The target was pyridoxamine 5'-phosphate oxidase from a Gammaproteobacteria bacterium.

Target sequence: MTALNQQEKETFLSELHVGVLSVPQDGRGPLTAPIWYCYAPGESLRIMIGRDSRKAGLLEVGTRVSLCAQNEEPPYSYVTAEGPVESVRPGTDEDILELATRYLGEEDGKAYAESMPTGASLTVTIRPETWLAVDYSRR

Starting minibinder: MRIVRVVVVDDEEGREYEFEVELDDENAERLARIFEKIERMGNPDLVQFLLPLARKFGRIVNYRERR

A model of the two together, with the target as the first chain:
Amino acid sequence: MTALNQQEKETFLSELHVGVLSVPQDGRGPLTAPIWYCYAPGESLRIMIGRDSRKAGLLEVGTRVSLCAQNEEPPYSYVTAEGPVESVRPGTDEDILELATRYLGEEDGKAYAESMPTGASLTVTIRPETWLAVDYSRR
Amino acid sequence: MRIVRVVVVDDEEGREYEFEVELDDENAERLARIFEKIERMGNPDLVQFLLPLARKFGRIVNYRERR
Repeated sequence: MTALNQQEKETFLSELHVGVLSVPQDGRGPLTAPIWYCYAPGESLRIMIGRDSRKAGLLEVGTRVSLCAQNEEPPYSYVTAEGPVESVRPGTDEDILELATRYLGEEDGKAYAESMPTGASLTVTIRPETWLAVDYSRR
Repeated sequence: MRIVRVVVVDDEEGREYEFEVELDDENAERLARIFEKIERMGNPDLVQFLLPLARKFGRIVNYRERR
């Protein structure tokens, strides 16, 4: 196994994956769930959550979270980014459309985004500070 | 037109809801495709919005929620 350099980690995370988000909870294991996200190298992670969700009750500025993305087919690798929540804000129509089209495709994503009630979502940004990555394809 | 029953279970929130939607075959197929994508690549929070999405493709004729 050969370690990914920082640019390779960021590039991997920027590709289309279903992320697994881990959010700390008092007195319990972390709340862990699959999540749609978007990321560009050098920037913050951005996720969309339901305003009334359990995640929304746990996430505030400063909360440290981890997001793991992996390949689902060989060659296997994974990247985890960890860091604090930077902001929690109402989701815009543009935020929703971007994520929905990314994961569902343009036509289906637009239909999904148009169906979402105004004010139903929050956009959360997370600053990646600590990275862990493994690439099993290297020998 | 036909009636399709959709059951959504959100174990993380301890929530289950179901609805019936009246729609034609074309819209039923499209809705099923979108549900599959959400299930495979989805976010549990986004599952709660499947009712508004189904309403876009057809007419909701029943709805029930259990906590």

However plausible, the structures and binding effects described here were predicted, not measured.

## Candidate 1

The binder received tyrosine in place of Arg30, which formed a salt bridge with target Asp108, and isoleucine in place of Gly42, a loop residue grazing target Pro34. The candidate scored far below the starting design, the initial reference. No reliable complex emerged; the missing charge or a crowded loop may have been responsible.

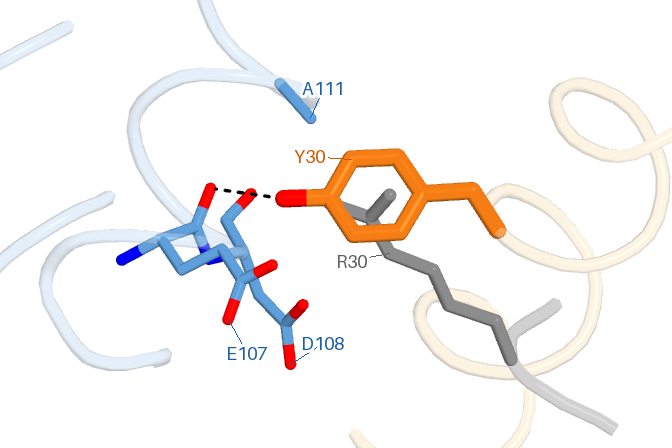
Binder Arg30 (gray) and its tyrosine replacement (orange), with target Glu107, Asp108 and Ala111 (blue). Only one of the repeated predictions is pictured each time, with dashes for its possible hydrogen bonds; a bond that most other predictions lack is treated as absent in the text.

## Candidate 2

Arginine was tried in place of Glu12, a loop residue skirting target Leu31, Arg54 and Lys55, with methionine in place of Lys56, which touched target Ala111 and Ser115 and paired with Glu114. The combination underperformed in silico. Its placement was uncertain, but arginine could repel the basic target residues, and methionine cannot form a salt bridge.

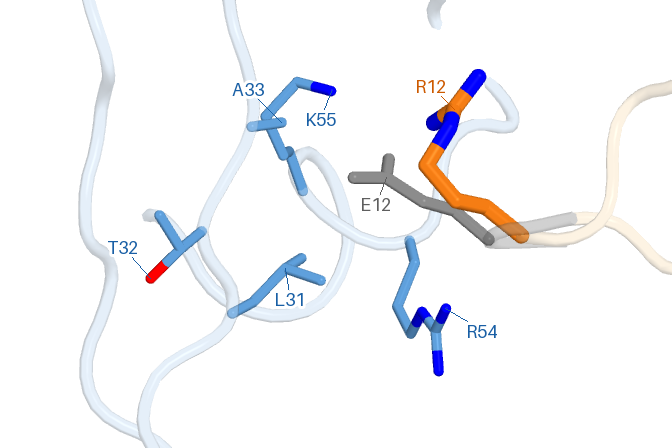
Arginine in place of Glu12, with target Leu31, Arg54 and Lys55.

## Candidate 3

This candidate carried aspartate in place of Glu12, glycine in place of Lys37 and leucine in place of Ile38. In the first helix, Lys37 had engaged target Leu104 and Asp108, while Ile38 lay against target Tyr112. It ranked lower than the reference and could not be docked with confidence. Glycine may have both removed an anchor and loosened the helix.

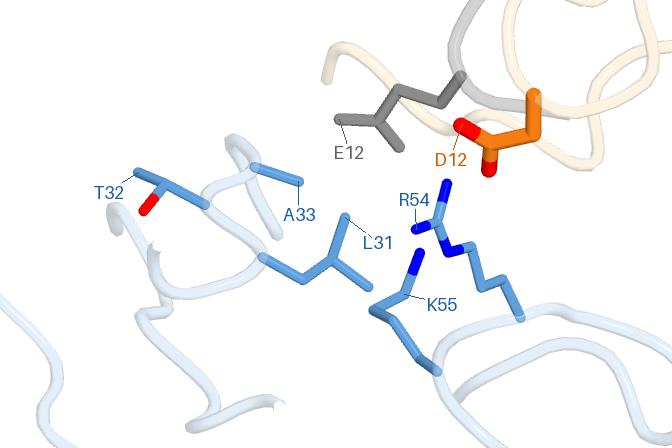
Aspartate in place of Glu12, with target Leu31, Arg54 and Lys55.

## Candidate 4

Glutamine in place of Glu12 accompanied glycine in place of both Arg30, the partner of target Asp108, and Asn43, which brushed target Pro34 to Trp36. The ranking was essentially unchanged. Gly30 left the interface, the other two stayed peripheral, and binder Lys56 gained packing against target Glu114. The Arg30 salt bridge thus appeared dispensable, although the reference was retained.

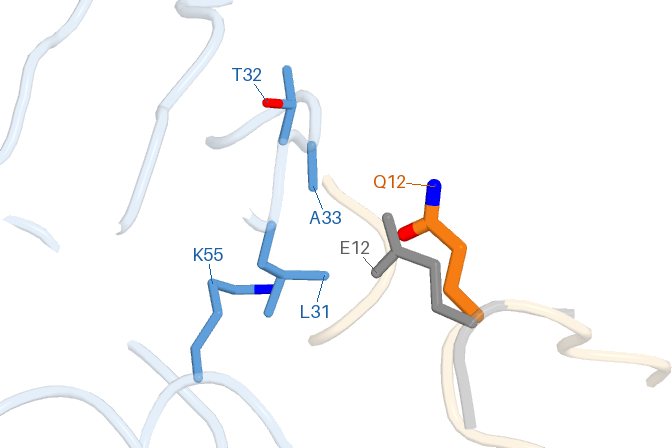
Glutamine in place of Glu12, with target Thr32, Ala33 and Lys55.

## Candidate 5

Aspartate in place of the peripheral Glu12 was combined with proline in place of the salt-bridging Arg30. The result was a poorer predicted binder, with no dependable binding geometry. Since glycine had been tolerated at position 30, distortion of the helix by proline seemed a likelier cause than loss of charge.

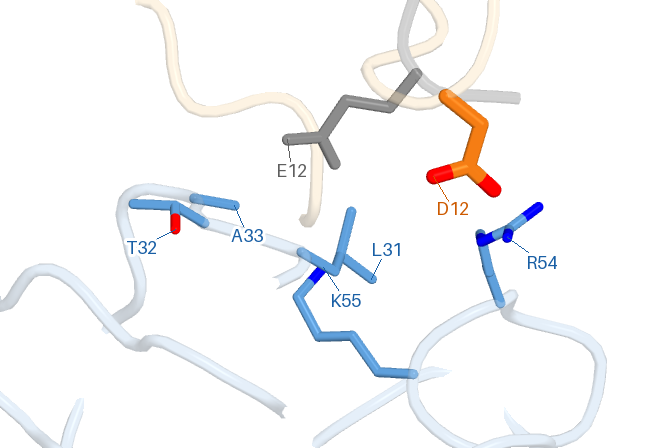
Aspartate in place of Glu12, with target Leu31 to Ala33, Arg54 and Lys55.

## Candidate 6

Threonine was introduced in place of Ile38, and aspartate in place of Phe57 in the second helix. The old side chains had rested on target Tyr112 and Ala111, respectively. The pair was computed to be strongly unfavorable. No trustworthy pose resulted, but making both positions polar plausibly weakened hydrophobic packing, at the interface or within the binder.

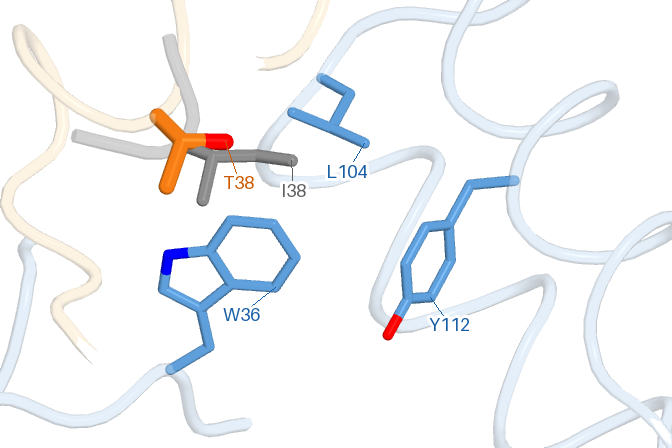
Threonine in place of Ile38, with target Trp36, Leu104 and Tyr112.

## Candidate 7

The binder took proline in place of Glu12, at the interface rim, and tyrosine in place of Arg40, which had no lasting target contact. It scored about level with the reference and was not adopted. Neither new residue engaged the target. Binder Ile38 gained contact with target Trp36, perhaps offsetting the lost bridge between binder Lys37 and target Asp108.

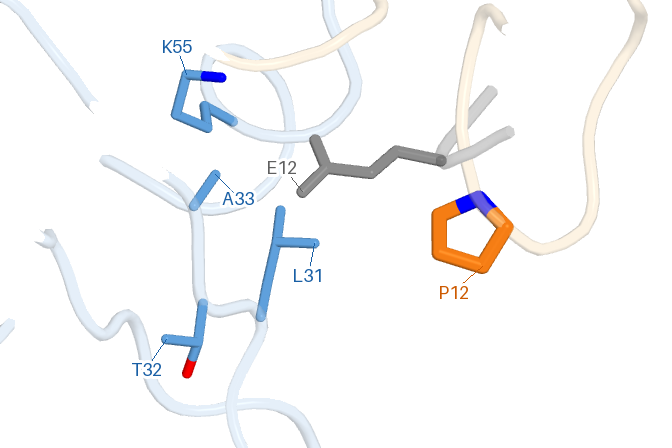
Proline in place of Glu12, with target Leu31 to Ala33 and Lys55.

## Candidate 8

The second helix received aspartate in place of Phe49, which covered target Tyr112, Met116 and Ala120, and tyrosine in place of Lys56, the partner of target Glu114. This candidate far outperformed the starting design in silico and became the reference.

Tyr56 lay across target Ala111, Glu114 and Ser115 and hydrogen-bonded to Glu114, whereas Asp49 made no persistent contact. Elsewhere, binder Pro44 reached target Trp36, and binder Arg30 lost its bridge. Tyrosine may suit this target helix by offering both a broad ring and a polar tip, although neither substitution was tested alone.

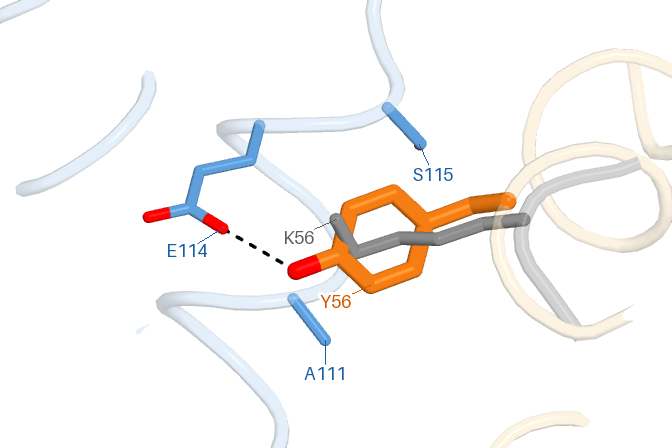
Tyrosine in place of Lys56, with target Ala111, Glu114 and Ser115.

## Candidate 9

Isoleucine was put in place of Met41, Leu46 and Val47. All had touched target Trp36; in addition, Met41 reached target Val18 and Tyr103, Leu46 target Met48, and Val47 target Tyr112. The candidate scored below the reference. Ile41 kept only Trp36, Ile46 engaged only Tyr112, and Ile47 disengaged. Rigid, β-branched isoleucine probably fitted this hydrophobic patch less well, particularly where it lacked methionine's reach.

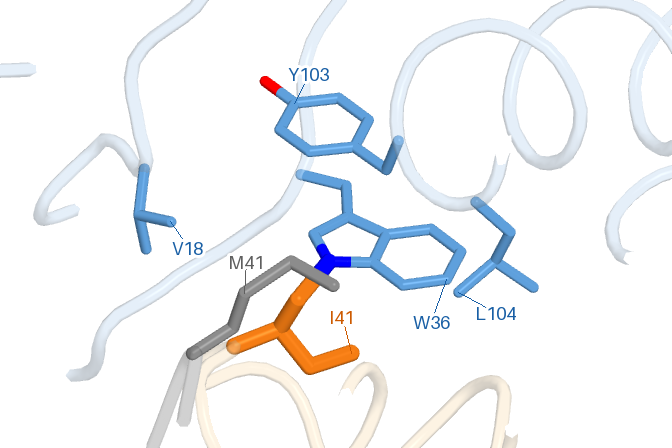
Isoleucine in place of Met41, with target Val18, Trp36, Tyr103 and Leu104.

## Candidate 10

The substitutions were aspartate in place of Glu12, by now against target Arg54; serine in place of Asn43, which lacked a stable partner; and asparagine in place of Pro52, which touched target Pro117. The design ranked higher, and all three were carried forward.

Asp12 kept its contact, Ser43 grazed target Trp36, and Asn52 met target Ser115 and Pro117. The binder shifted so that its Met41 and Gly42 backbones hydrogen-bonded to Trp36 and its Pro44 reached target Met48, while its Asp45 lost a bridge to target Lys55. Removing a helical proline may have eased this reseating.

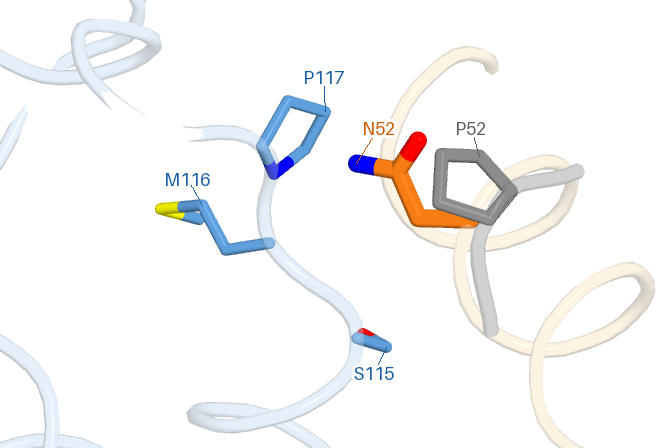
Asparagine in place of Pro52, with target Ser115, Met116 and Pro117.

## Candidate 11

Alanine stood in place of both Gly42, whose backbone bonded to target Trp36, and Ser43, which lightly touched it. The candidate ranked far lower. Ala42 lost the bond and merely brushed target Pro34, Ala43 had no stable partner, and binder Pro44 left target Met48. The loop may require a backbone conformation most accessible to glycine.

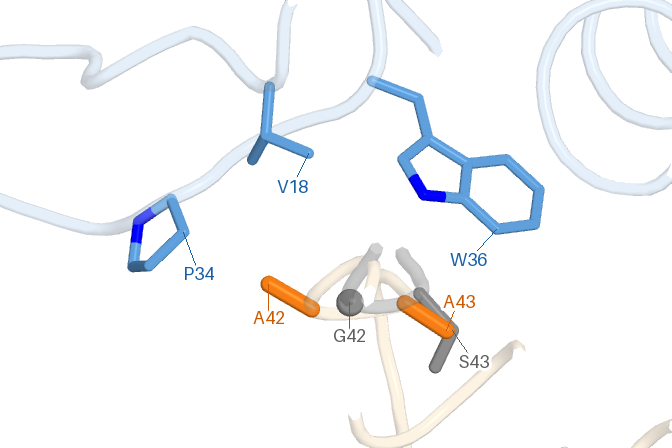
Alanines in place of Gly42 and Ser43, with target Val18, Pro34 and Trp36.

## Candidate 12

Leucine in place of Glu22, on the second strand, was paired with glutamate in place of Asp25, in the first helix. Neither original residue had steadily contacted the target. The change was computed to be about neutral, and the reference stood. Both new side chains also lay outside the interface, which probably explained the tolerance.

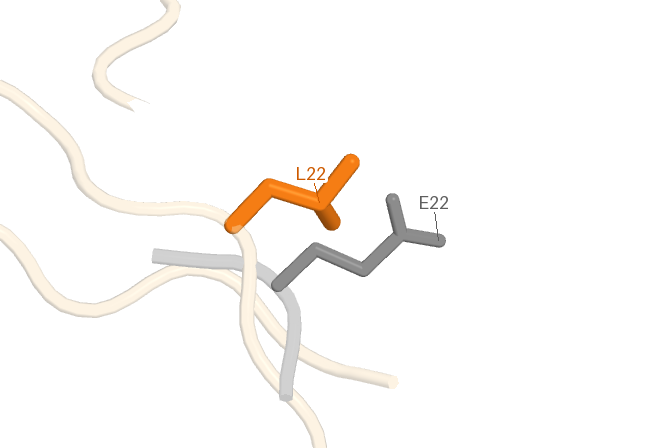
Leucine in place of Glu22, with no target residue near enough to show.

## Candidate 13

Tyrosine was used in place of both Arg33 and Lys37, with serine in place of Pro44. Arg33 had paired with target Glu107 and Asp108, Lys37 had bonded to Asp108 and the target Leu104 backbone, and Pro44 had rested on target Trp36 and Met48. This was a much poorer predicted binder.

In a shifted pose, Tyr37 lay against target Trp36, Tyr103 and Leu104, while Tyr33 and Ser44 made only glancing contacts. The new aromatic packing apparently could not replace the salt bridges and the proline's fit.

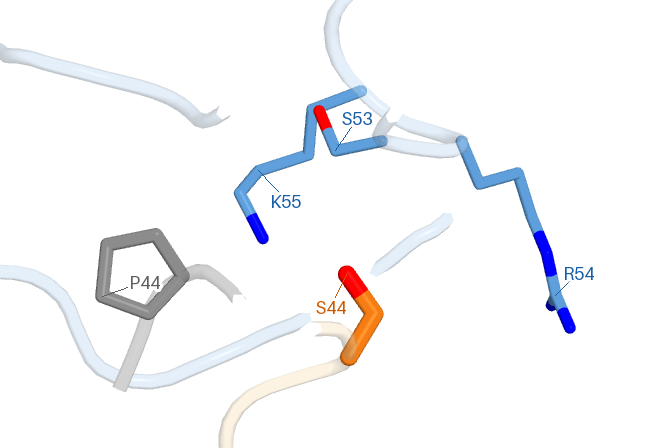
Serine in place of Pro44, with target Ser53, Arg54 and Lys55 and the old binder superposed on the new pose.

## Candidate 14

The second helix carried alanine in place of Asn52, glutamate in place of Tyr56 and tyrosine in place of Phe57. Together the originals had covered target Ala111, Glu114, Ser115 and Pro117. The set was computed to be unfavorable. Ala52 and Glu56 retained only Ser115, although Tyr57 hydrogen-bonded to Glu114 and the Ala111 backbone. Exchanging a ring for an acid near target Glu114 may have outweighed those bonds.

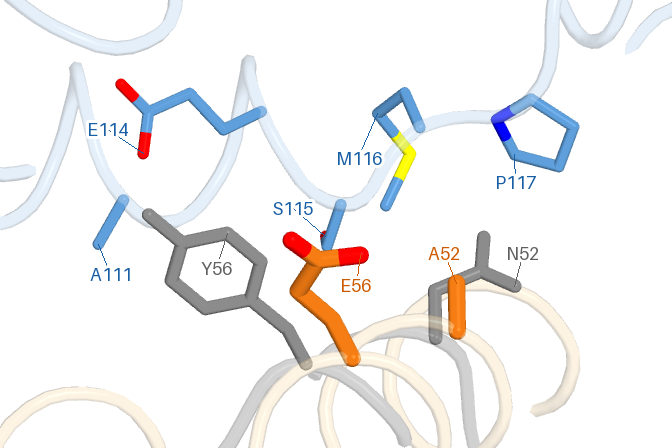
Glutamate in place of Tyr56 and alanine in place of Asn52, with target Ala111 and Glu114 to Pro117.

## Candidate 15

Lysine went in place of Ile38, now just grazing target Leu104, and arginine in place of Gly42, the backbone partner of target Trp36. In silico, the candidate underperformed by a wide margin. Lys38 met Trp36 and Arg42 met target Pro34, but the backbone bond vanished, as did the packing of binder Pro44. Long, charged side chains probably displaced the loop.

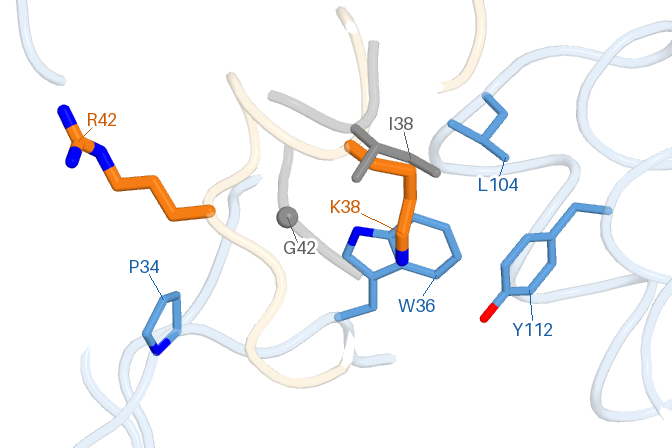
Arginine in place of Gly42 and lysine in place of Ile38, with target Pro34, Trp36, Leu104 and Tyr112.

## Candidate 16

Glutamate was installed in place of Arg30, now paired with target Glu107; Pro44, seated on target Trp36 and Met48; and Asp49, now hydrogen-bonded to target Tyr112. The design scored far below the reference. Glu30 faced the like charges of target Glu107 and Asp108, Glu44 turned to target Arg54 and Lys55, and Glu49 lost the hydrogen bond. Repulsion and lost packing plausibly outweighed the new salt bridge to Lys55.

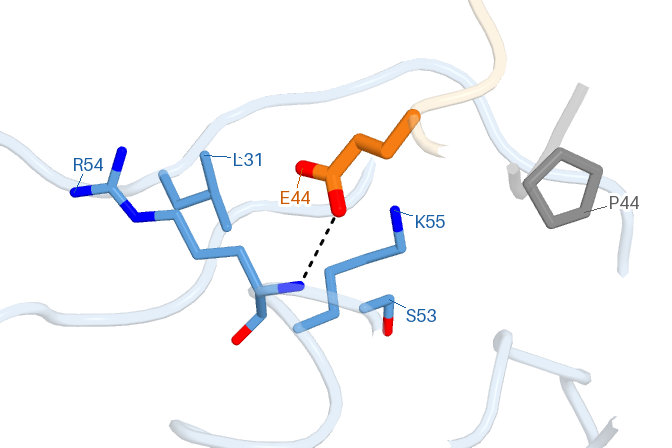
Glutamate in place of Pro44, with target Leu31 and Ser53 to Lys55 and the old binder superposed on the new pose.

## What the predictions favored

Candidate 10 was the best design, ranking far higher than the start and differing from it by Asp12, Ser43, Asp49, Asn52 and Tyr56.

Final sequence: MRIVRVVVVDDDEGREYEFEVELDDENAERLARIFEKIERMGSPDLVQDLLNLARYFGRIVNYRERR

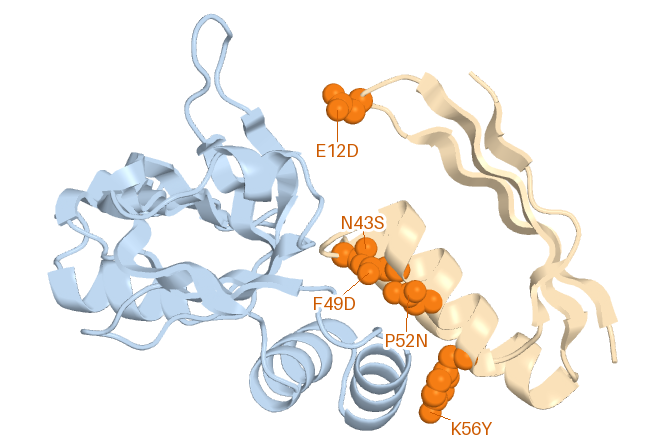
The final complex, with the target pale blue, the binder pale orange and the substituted side chains as orange spheres.

The predictions favored a compact binder loop against the hydrophobic patch around target Trp36: flexible methionine at 41 to reach target Leu16, Val18 and Tyr103, glycine at 42 for backbone hydrogen bonding, and proline at 44. In the first helix, they favored basic residues at 33 and 37 opposite target Glu107 and Asp108. In the second, the preferred arrangement set Asp49 and Leu53 against target Tyr112, Asn52 against target Ser115 and Pro117, and aromatic rings at 56 and 57 over target Ala111, with Tyr56 bonding to target Glu114.

Binder positions 12, 22, 25 and 40 tolerated some change. The predictions argued against replacing Gly42 or Pro44, β-branching at 41, polar residues at 38, acids at 56 or 57, and proline or glutamate at 30. Because substitutions always came in groups, these preferences remained inferences about the individual positions.